A binder for this site on a PilZ domain-containing protein from Oxalobacteraceae faces a mixed chemical surface. Strands and an adjoining loop expose valine, methionine and proline side chains among polar and charged groups, and covering the former risks stripping water from the latter. The binder here is a nanobody (VHH). All structures and binding effects described are computed, and none has been measured.

Target sequence: MLVDQRSGARKIVRSKAVVVMDGLPPAQGRTLDISATGLSLTFDHKLGTGDIGMVSFELFVEGKAQVLTCRSRVNYCIFSGDHFKIGFQFMNPDMATMATINKFLR

Starting nanobody: QLQLVESGGGLVQAGGSLRLSCTASGSTFAMGWFRQGPGKEREFVAYIFIHGGSALYADSVKGRFTISRDNAKNTLYLQMNSLKSEDTAVYYCAARISINNDDFVWGKGTRVTVSS

Modelled complex:
Amino acid sequence: MLVDQRSGARKIVRSKAVVVMDGLPPAQGRTLDISATGLSLTFDHKLGTGDIGMVSFELFVEGKAQVLTCRSRVNYCIFSGDHFKIGFQFMNPDMATMATINKFLR
Amino acid sequence: QLQLVESGGGLVQAGGSLRLSCTASGSTFAMGWFRQGPGKEREFVAYIFIHGGSALYADSVKGRFTISRDNAKNTLYLQMNSLKSEDTAVYYCAARISINNDDFVWGKGTRVTVSS
Repeated sequence: MLVDQRSGARKIVRSKAVVVMDGLPPAQGRTLDISATGLSLTFDHKLGTGDIGMVSFELFVEGKAQVLTCRSRVNYCIFSGDHFKIGFQFMNPDMATMATINKFLR
Repeated sequence: QLQLVESGGGLVQAGGSLRLSCTASGSTFAMGWFRQGPGKEREFVAYIFIHGGSALYADSVKGRFTISRDNAKNTLYLQMNSLKSEDTAVYYCAARISINNDDFVWGKGTRVTVSS
């Protein structure tokens, strides 16, 4: 399946993230890129397409670090060397969260 | 340095309820509850991100336990309903100071015993 079926602009982001999938303990990832609809990151554990959880990540917007937390669904999980690349789709993020993401994307 | 103080543990009958509290001495990014039963490894119970976060639970406690937080008091709660003997454990409050710090700060624990 093609991994570049993303829509809209994506921006590179390199920061720590915390991933808490439903039923599982929190675990750390590192962000790769973000768009208006989703976030990709590297992660040490395999996740299933369609899995749901919370993803918390940091964006620098207007000179300040902003930590955002979004309910998200796994779009893809690709094995890459000794880790996984996970693509998440945001699930109904609130307006304040979307405003912050859109400011970062400008 | 962040300190976490748990309270609320005790002896309770199966089917009963108990509420645990954990007061933090400073700001945190996220907090949670873990537990260690007799002869078992410490296991995840519940987790909450301090800002904008939903609560997340281990499968074994979903529908029976509720994690919540009073931000004004820097206090984390765990409401435990429909308790079972399998819930007997030392319950630990845990906190992550920031998204960039991998280590949990741990409380000393509070013992919960569920009797028949």

Each chain is numbered sequentially, without an antibody numbering scheme. In the starting model, the binder's Phe29, Tyr47, Phe49, Leu56 and Ile99 together cover the target's strand residues Val18, Val20, Met54 and Val67. Binder Phe44 rests on the target loop from Leu24 to Pro26, and binder Tyr57 shares a main-chain hydrogen bond with target Gly23. The binder's Asn100 and Asp102 engage target Lys16. Each variant is built on, and compared with, the current lead, initially this starting design.

## Variant 1: position 49

Phe49Leu is predicted to diminish binding greatly. The original ring lies across the target's Val18, Val20, Met54, Ser56 and Thr69, whereas the leucine variant cannot be placed reliably. Leucine is also hydrophobic, so this surface probably needs the breadth and flatness of the ring.

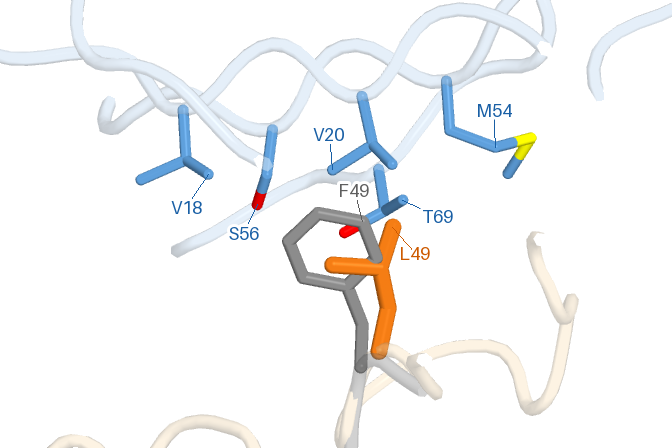
Phe49Leu is overlaid on the earlier pose, with the old side chain gray, the new one orange, and target Val18, Val20, Met54, Ser56 and Thr69 blue. Dashes in these pictures mark polar contacts in a single prediction; the description keeps to bonds found in a majority of the models.

## Variant 2: positions 49, 54 and 56

Phe49Gln + Ser54Met + Leu56Tyr is expected to be a much weaker binder, with no dependable modelled complex. A polar amide replaces the ring, while larger side chains replace two residues near target Met54. Losing Phe49 could suffice, although its share is not isolated.

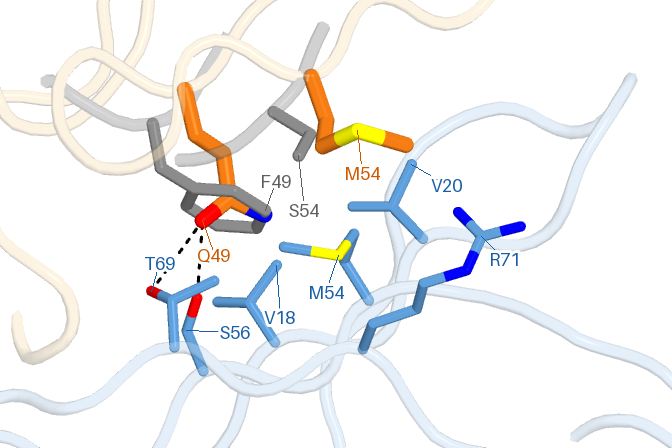
Phe49Gln and Ser54Met are shown with target Val18, Val20, Met54 and Arg71.

## Variant 3: position 52

Gly52Thr is predicted to boost binding, and this variant becomes the current lead. Threonine, like glycine, only grazes target Thr69, so local contact does not explain the gain. Elsewhere, binder Asn101 gains a backbone hydrogen bond to target Gln28, and binder Phe104 settles against target Pro26. The less flexible threonine may restrain its loop and subtly adjust how the nanobody sits.

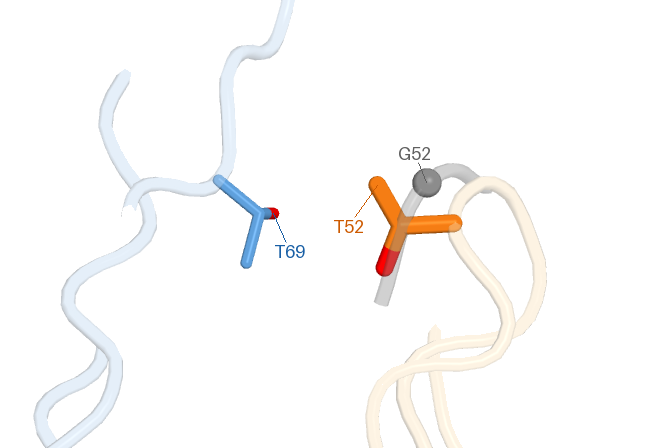
Gly52Thr is shown beside target Thr69.

## Variant 4: positions 49, 99 and 102

Phe49Asp + Ile99Leu + Asp102Tyr is predicted to be severely damaging. In the current lead, Ile99 lies against target Ser56, Phe57 and Val67, while Asp102 forms a salt bridge with target Lys16 and a hydrogen bond with Gln28. The variant's placement is uncertain, but it removes that acid and puts another where burial among hydrophobic residues would probably be costly.

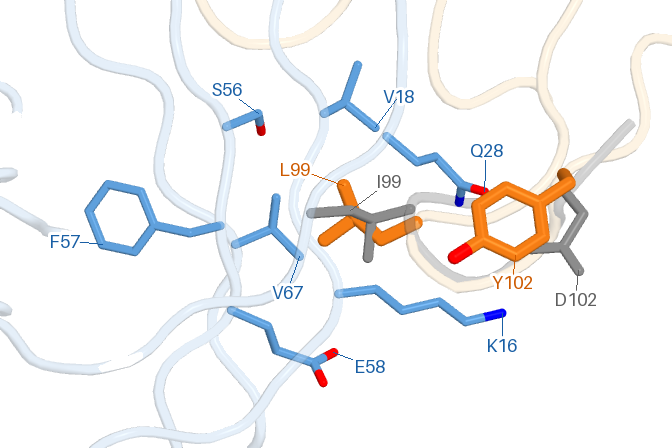
Ile99Leu and Asp102Tyr are overlaid on the earlier pose near target Lys16, Gln28, Phe57 and Val67.

## Variant 5: positions 29, 47 and 100

Phe29Met + Tyr47Lys + Asn100Asp is predicted to bind far worse, and its contacts cannot be assigned. Two binder rings disappear: Phe29 from target Val18, Ser56 and Val67, and Tyr47 from target Val20 and Pro26. Their loss plausibly matters more than altering Asn100, whose hydrogen bond to target Lys16 involves the backbone.

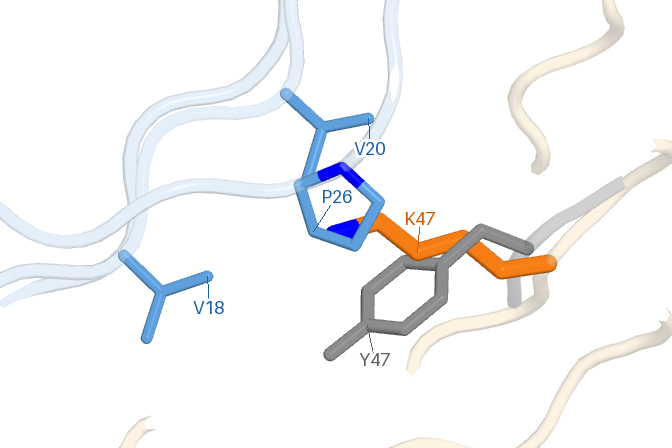
Tyr47Lys is superimposed on the earlier pose beside target Val18, Val20 and Pro26.

## Variant 6: positions 54, 56 and 96

With Ser54Glu + Leu56Phe + Arg96Leu, the nanobody is expected to be a far weaker binder. The original residues collectively touch target Met54, Val20 and Val18, and no convincing arrangement emerges without them. An acid and a rigid ring may both suit the surroundings of Met54 poorly.

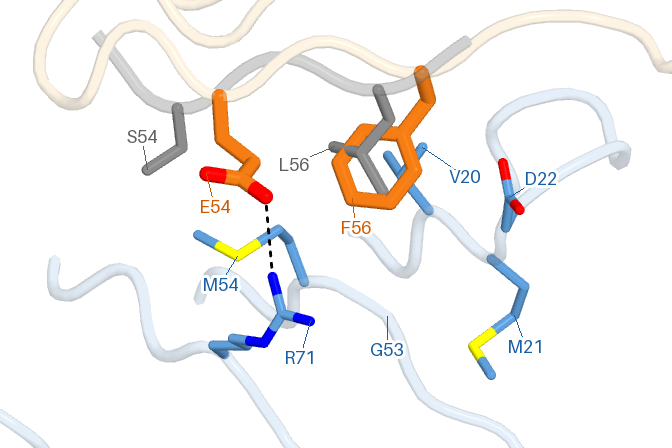
Leu56Phe and Ser54Glu appear with target Val20, Asp22, Met54 and Arg71.

## Variant 7: positions 52, 99 and 102

Thr52Gly + Ile99Leu + Asp102Phe is predicted to diminish binding sharply, leaving the bound geometry unresolved. It undoes the favorable threonine, moves the branch point of the side chain beside target Val67, and removes the charge paired with target Lys16. Any of these could contribute.

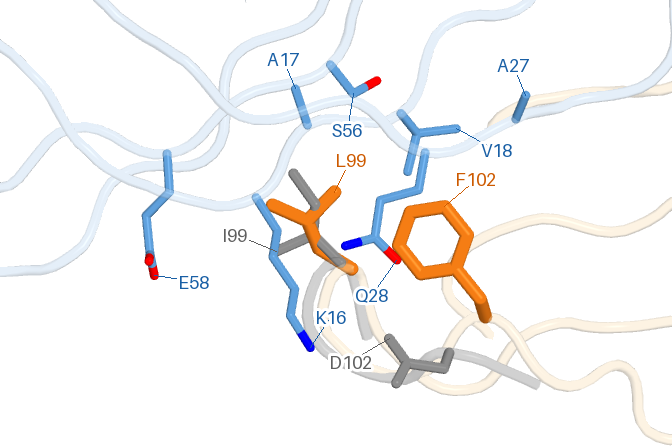
Ile99Leu and Asp102Phe are drawn with target Lys16, Gln28, Ser56 and Glu58.

## Variant 8: positions 96, 102 and 104

Arg96Lys + Asp102Arg + Phe104Ile is predicted to be highly damaging. In the current lead, these positions meet target Val18, Lys16 and Pro26, respectively. Repulsion between the new arginine and Lys16 is a reasonable inference, although there is no trustworthy complex to confirm it.

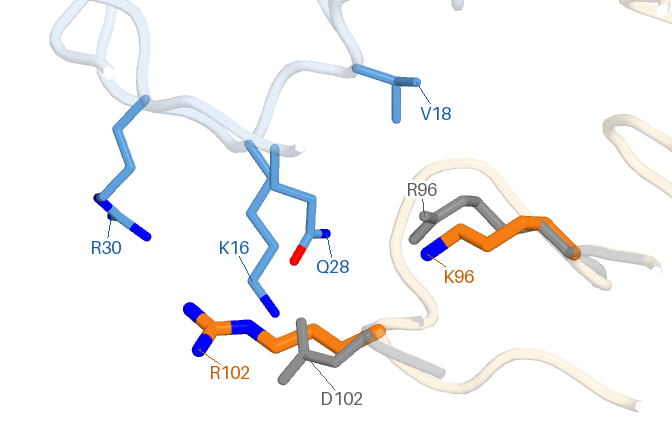
Asp102Arg and Arg96Lys are overlaid on the earlier pose with target Lys16, Val18, Gln28 and Arg30.

## Variant 9: positions 47, 51 and 96

The combination Tyr47Asn + His51Tyr + Arg96Lys is predicted to bind much worse and finds no settled orientation. Asparagine is probably too small to span target Val20 and Pro26 as tyrosine does. The hydrogen bond from binder His51 to target Thr69 may also be lost.

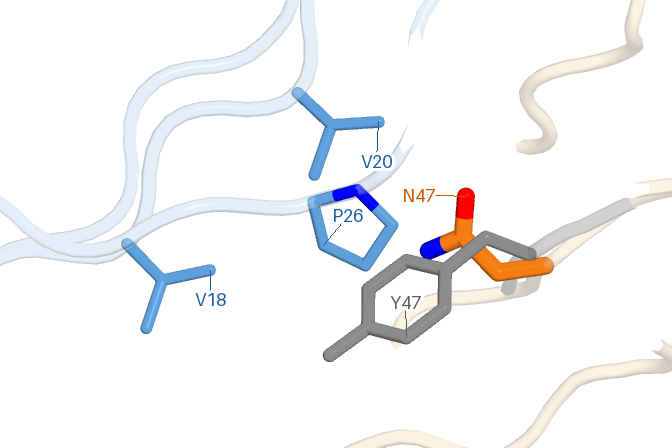
Tyr47Asn is placed on the earlier pose near target Val18, Val20 and Pro26.

## Variant 10: positions 29, 54 and 102

Phe29Trp + Ser54Lys + Asp102Gly is expected to give a much weaker binder. Glycine cannot reproduce the aspartate's side-chain interactions with target Lys16 and Gln28, tryptophan may crowd target Val18 and Val67, and lysine brings charge toward target Met54. The model is too uncertain to distinguish these effects.

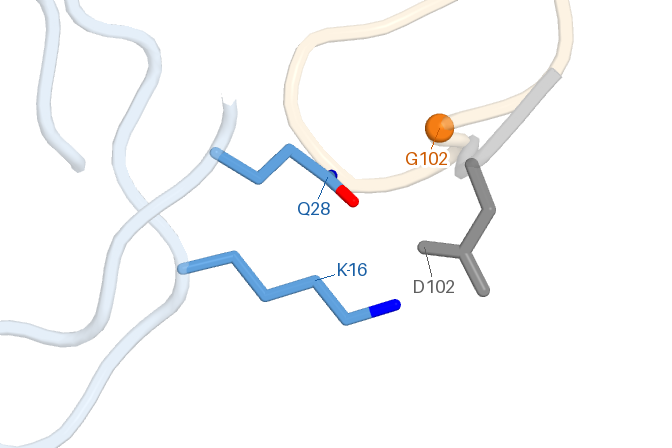
Asp102Gly is superimposed on the earlier pose beside target Lys16 and Gln28.

## Variant 11: positions 50, 96 and 97

Ile50Trp + Arg96Gln + Ile97Arg is predicted to be advantageous, and all three changes join Thr52 in the current lead. Where Arg96 rests on target Val18, glutamine only brushes Val18 and Gln28. Binder positions 50 and 97 have no persistent target contact before or after. The contacts therefore leave the gain unexplained, though an effect on the binder's own loops is possible.

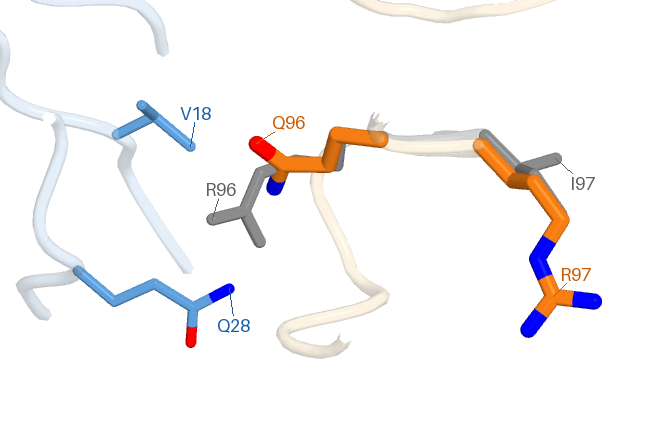
Arg96Gln and Ile97Arg are shown with target Val18 and Gln28.

## Variant 12: positions 54, 56 and 101

Ser54Ile + Leu56Phe + Asn101Thr is predicted to bind worse. Isoleucine makes fuller contact with target Met54, phenylalanine retains target Val20 and Met54, and threonine adds a backbone hydrogen bond to target Gln28. However, binder Phe49 loses Met54, and binder Tyr57 loses its bond to target Gly23. The added bulk seems to displace existing interactions.

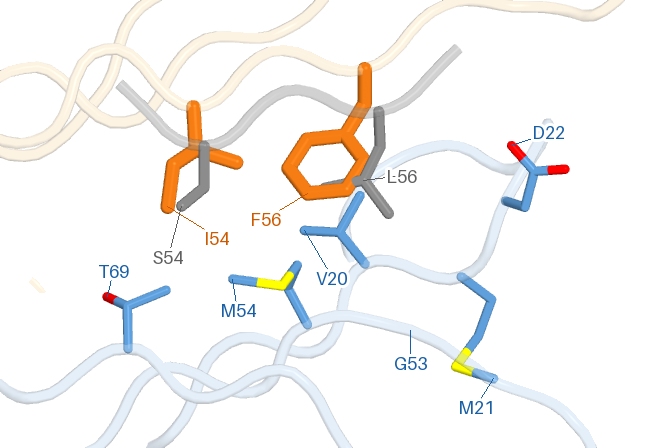
Leu56Phe and Ser54Ile appear beside target Val20, Asp22, Met54 and Thr69.

## Variant 13: positions 49, 54 and 102

Phe49Tyr + Ser54Arg + Asp102Leu is predicted to diminish binding greatly, and no credible complex results. Tyrosine keeps the ring but adds a hydroxyl that may be hard to bury, while arginine adds charge near target Met54. In the current lead, Asp102 simply lies against target Gln28, so a lost salt bridge is not an evident explanation here.

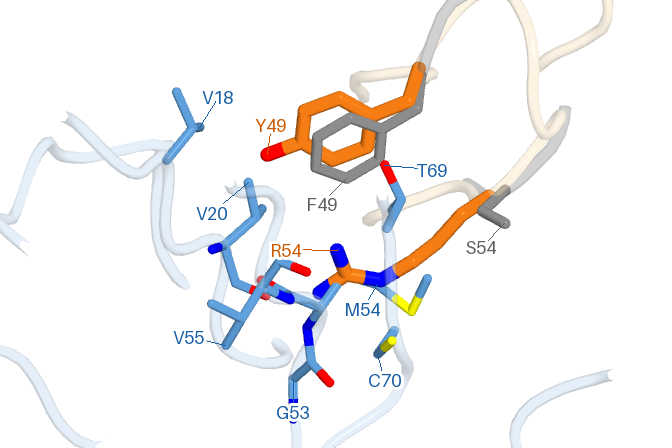
Phe49Tyr and Ser54Arg are overlaid on the earlier pose with target Val18, Val20, Met54 and Thr69.

## Variant 14: positions 47, 56 and 101

Tyr47Ile + Leu56Asn + Asn101Ser is expected to be a weaker binder. The new asparagine hydrogen-bonds to the target backbone at Met21, Gly23 and Leu24, and serine gains a backbone bond to target Gln28. Yet binder position 47 loses target Val20, position 56 trades target Met54 for Asp22, and Phe49 loses target Val18 and Ser56. The extra hydrogen bonds apparently fail to repay the lost packing.

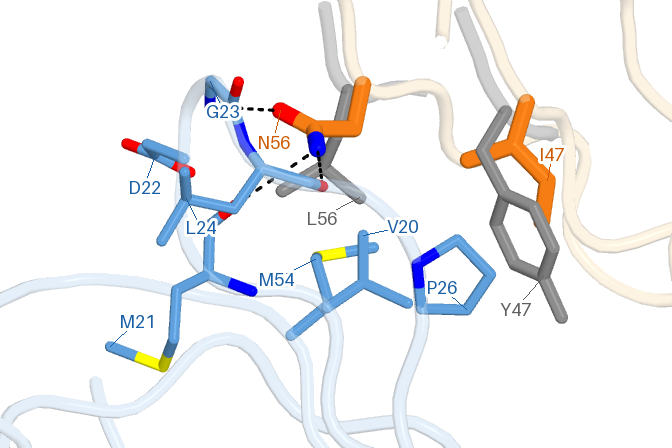
Leu56Asn and Tyr47Ile are drawn with target Val20 through Leu24, Pro26 and Met54.

## Variant 15: positions 49, 99 and 102

Phe49Leu + Ile99Asp + Asp102Leu is predicted to be severely damaging, with no well-defined binding mode. It repeats a change that is unfavorable alone, replaces a hydrophobic partner of target Phe57 and Val67 with an acid, and alters the residue beside target Gln28.

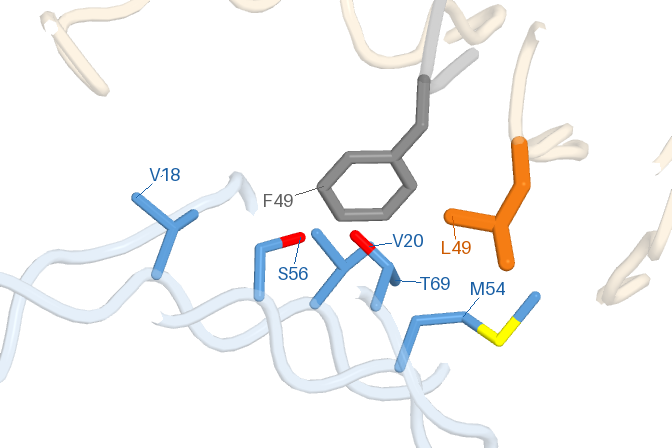
Phe49Leu is shown among target Val18, Val20, Met54, Ser56 and Thr69.

## Variant 16: positions 56, 100 and 101

Leu56Met + Asn100Arg + Asn101Ser is predicted to bind better and becomes the current lead. Methionine keeps target Val20 and Met54 while also reaching Asp22, perhaps because its unbranched chain adapts readily. Arginine preserves the backbone bond to target Lys16 and adds a salt bridge with target Glu58. Serine makes a backbone bond to target Gln28, as it also does in the unfavorable variant 14. No single change can be credited.

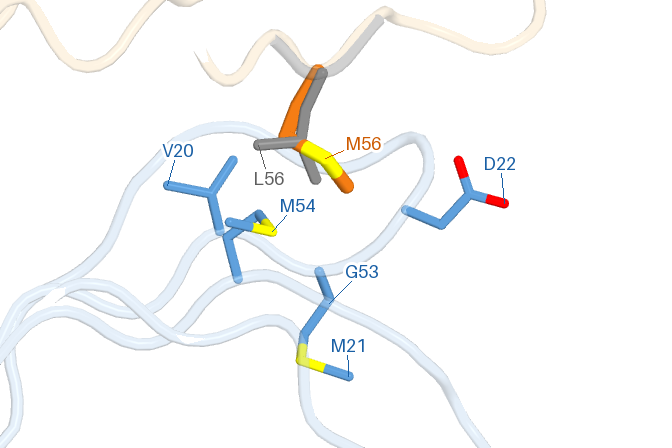
Leu56Met is shown with target Val20, Met21, Asp22, Gly53 and Met54.

## What the predictions favor

The best design overall is variant 16, carrying Ile50Trp + Gly52Thr + Leu56Met + Arg96Gln + Ile97Arg + Asn100Arg + Asn101Ser. Its interface is modelled with confidence, and it is expected to be a far stronger binder than the starting nanobody.

Final sequence: QLQLVESGGGLVQAGGSLRLSCTASGSTFAMGWFRQGPGKEREFVAYIFWHTGSAMYADSVKGRFTISRDNAKNTLYLQMNSLKSEDTAVYYCAAQRSIRSDDFVWGKGTRVTVSS

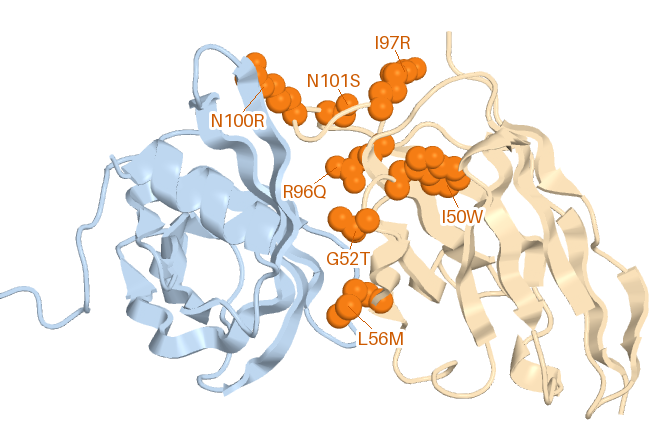
The final complex is shown with the target pale blue, the binder pale orange, and side chains that differ from the start as orange spheres.

The predictions favor close hydrophobic coverage of the target's strands. The clearest preference is for phenylalanine at binder position 49, since every variant replacing it fares far worse. Evidence from combined changes also supports keeping the rings of Phe29 and Tyr47, the branched Ile99, and a flexible nonpolar side chain, methionine or leucine, at 56. Binder Phe44, Phe104 and the Tyr57 backbone hold the target loop in the final model.

Around this core, the favored binder offers complementary charges, with Arg100 facing target Glu58 and Asp102 facing target Lys16, although neither is tested alone. Threonine at binder position 52 is the only predicted gain traced to a single change. The predictions argue against shrinking or charging the hydrophobic core, replacing Asp102, enlarging binder Ser54, placing a ring at binder position 56, or gaining hydrogen bonds at the expense of nonpolar contact.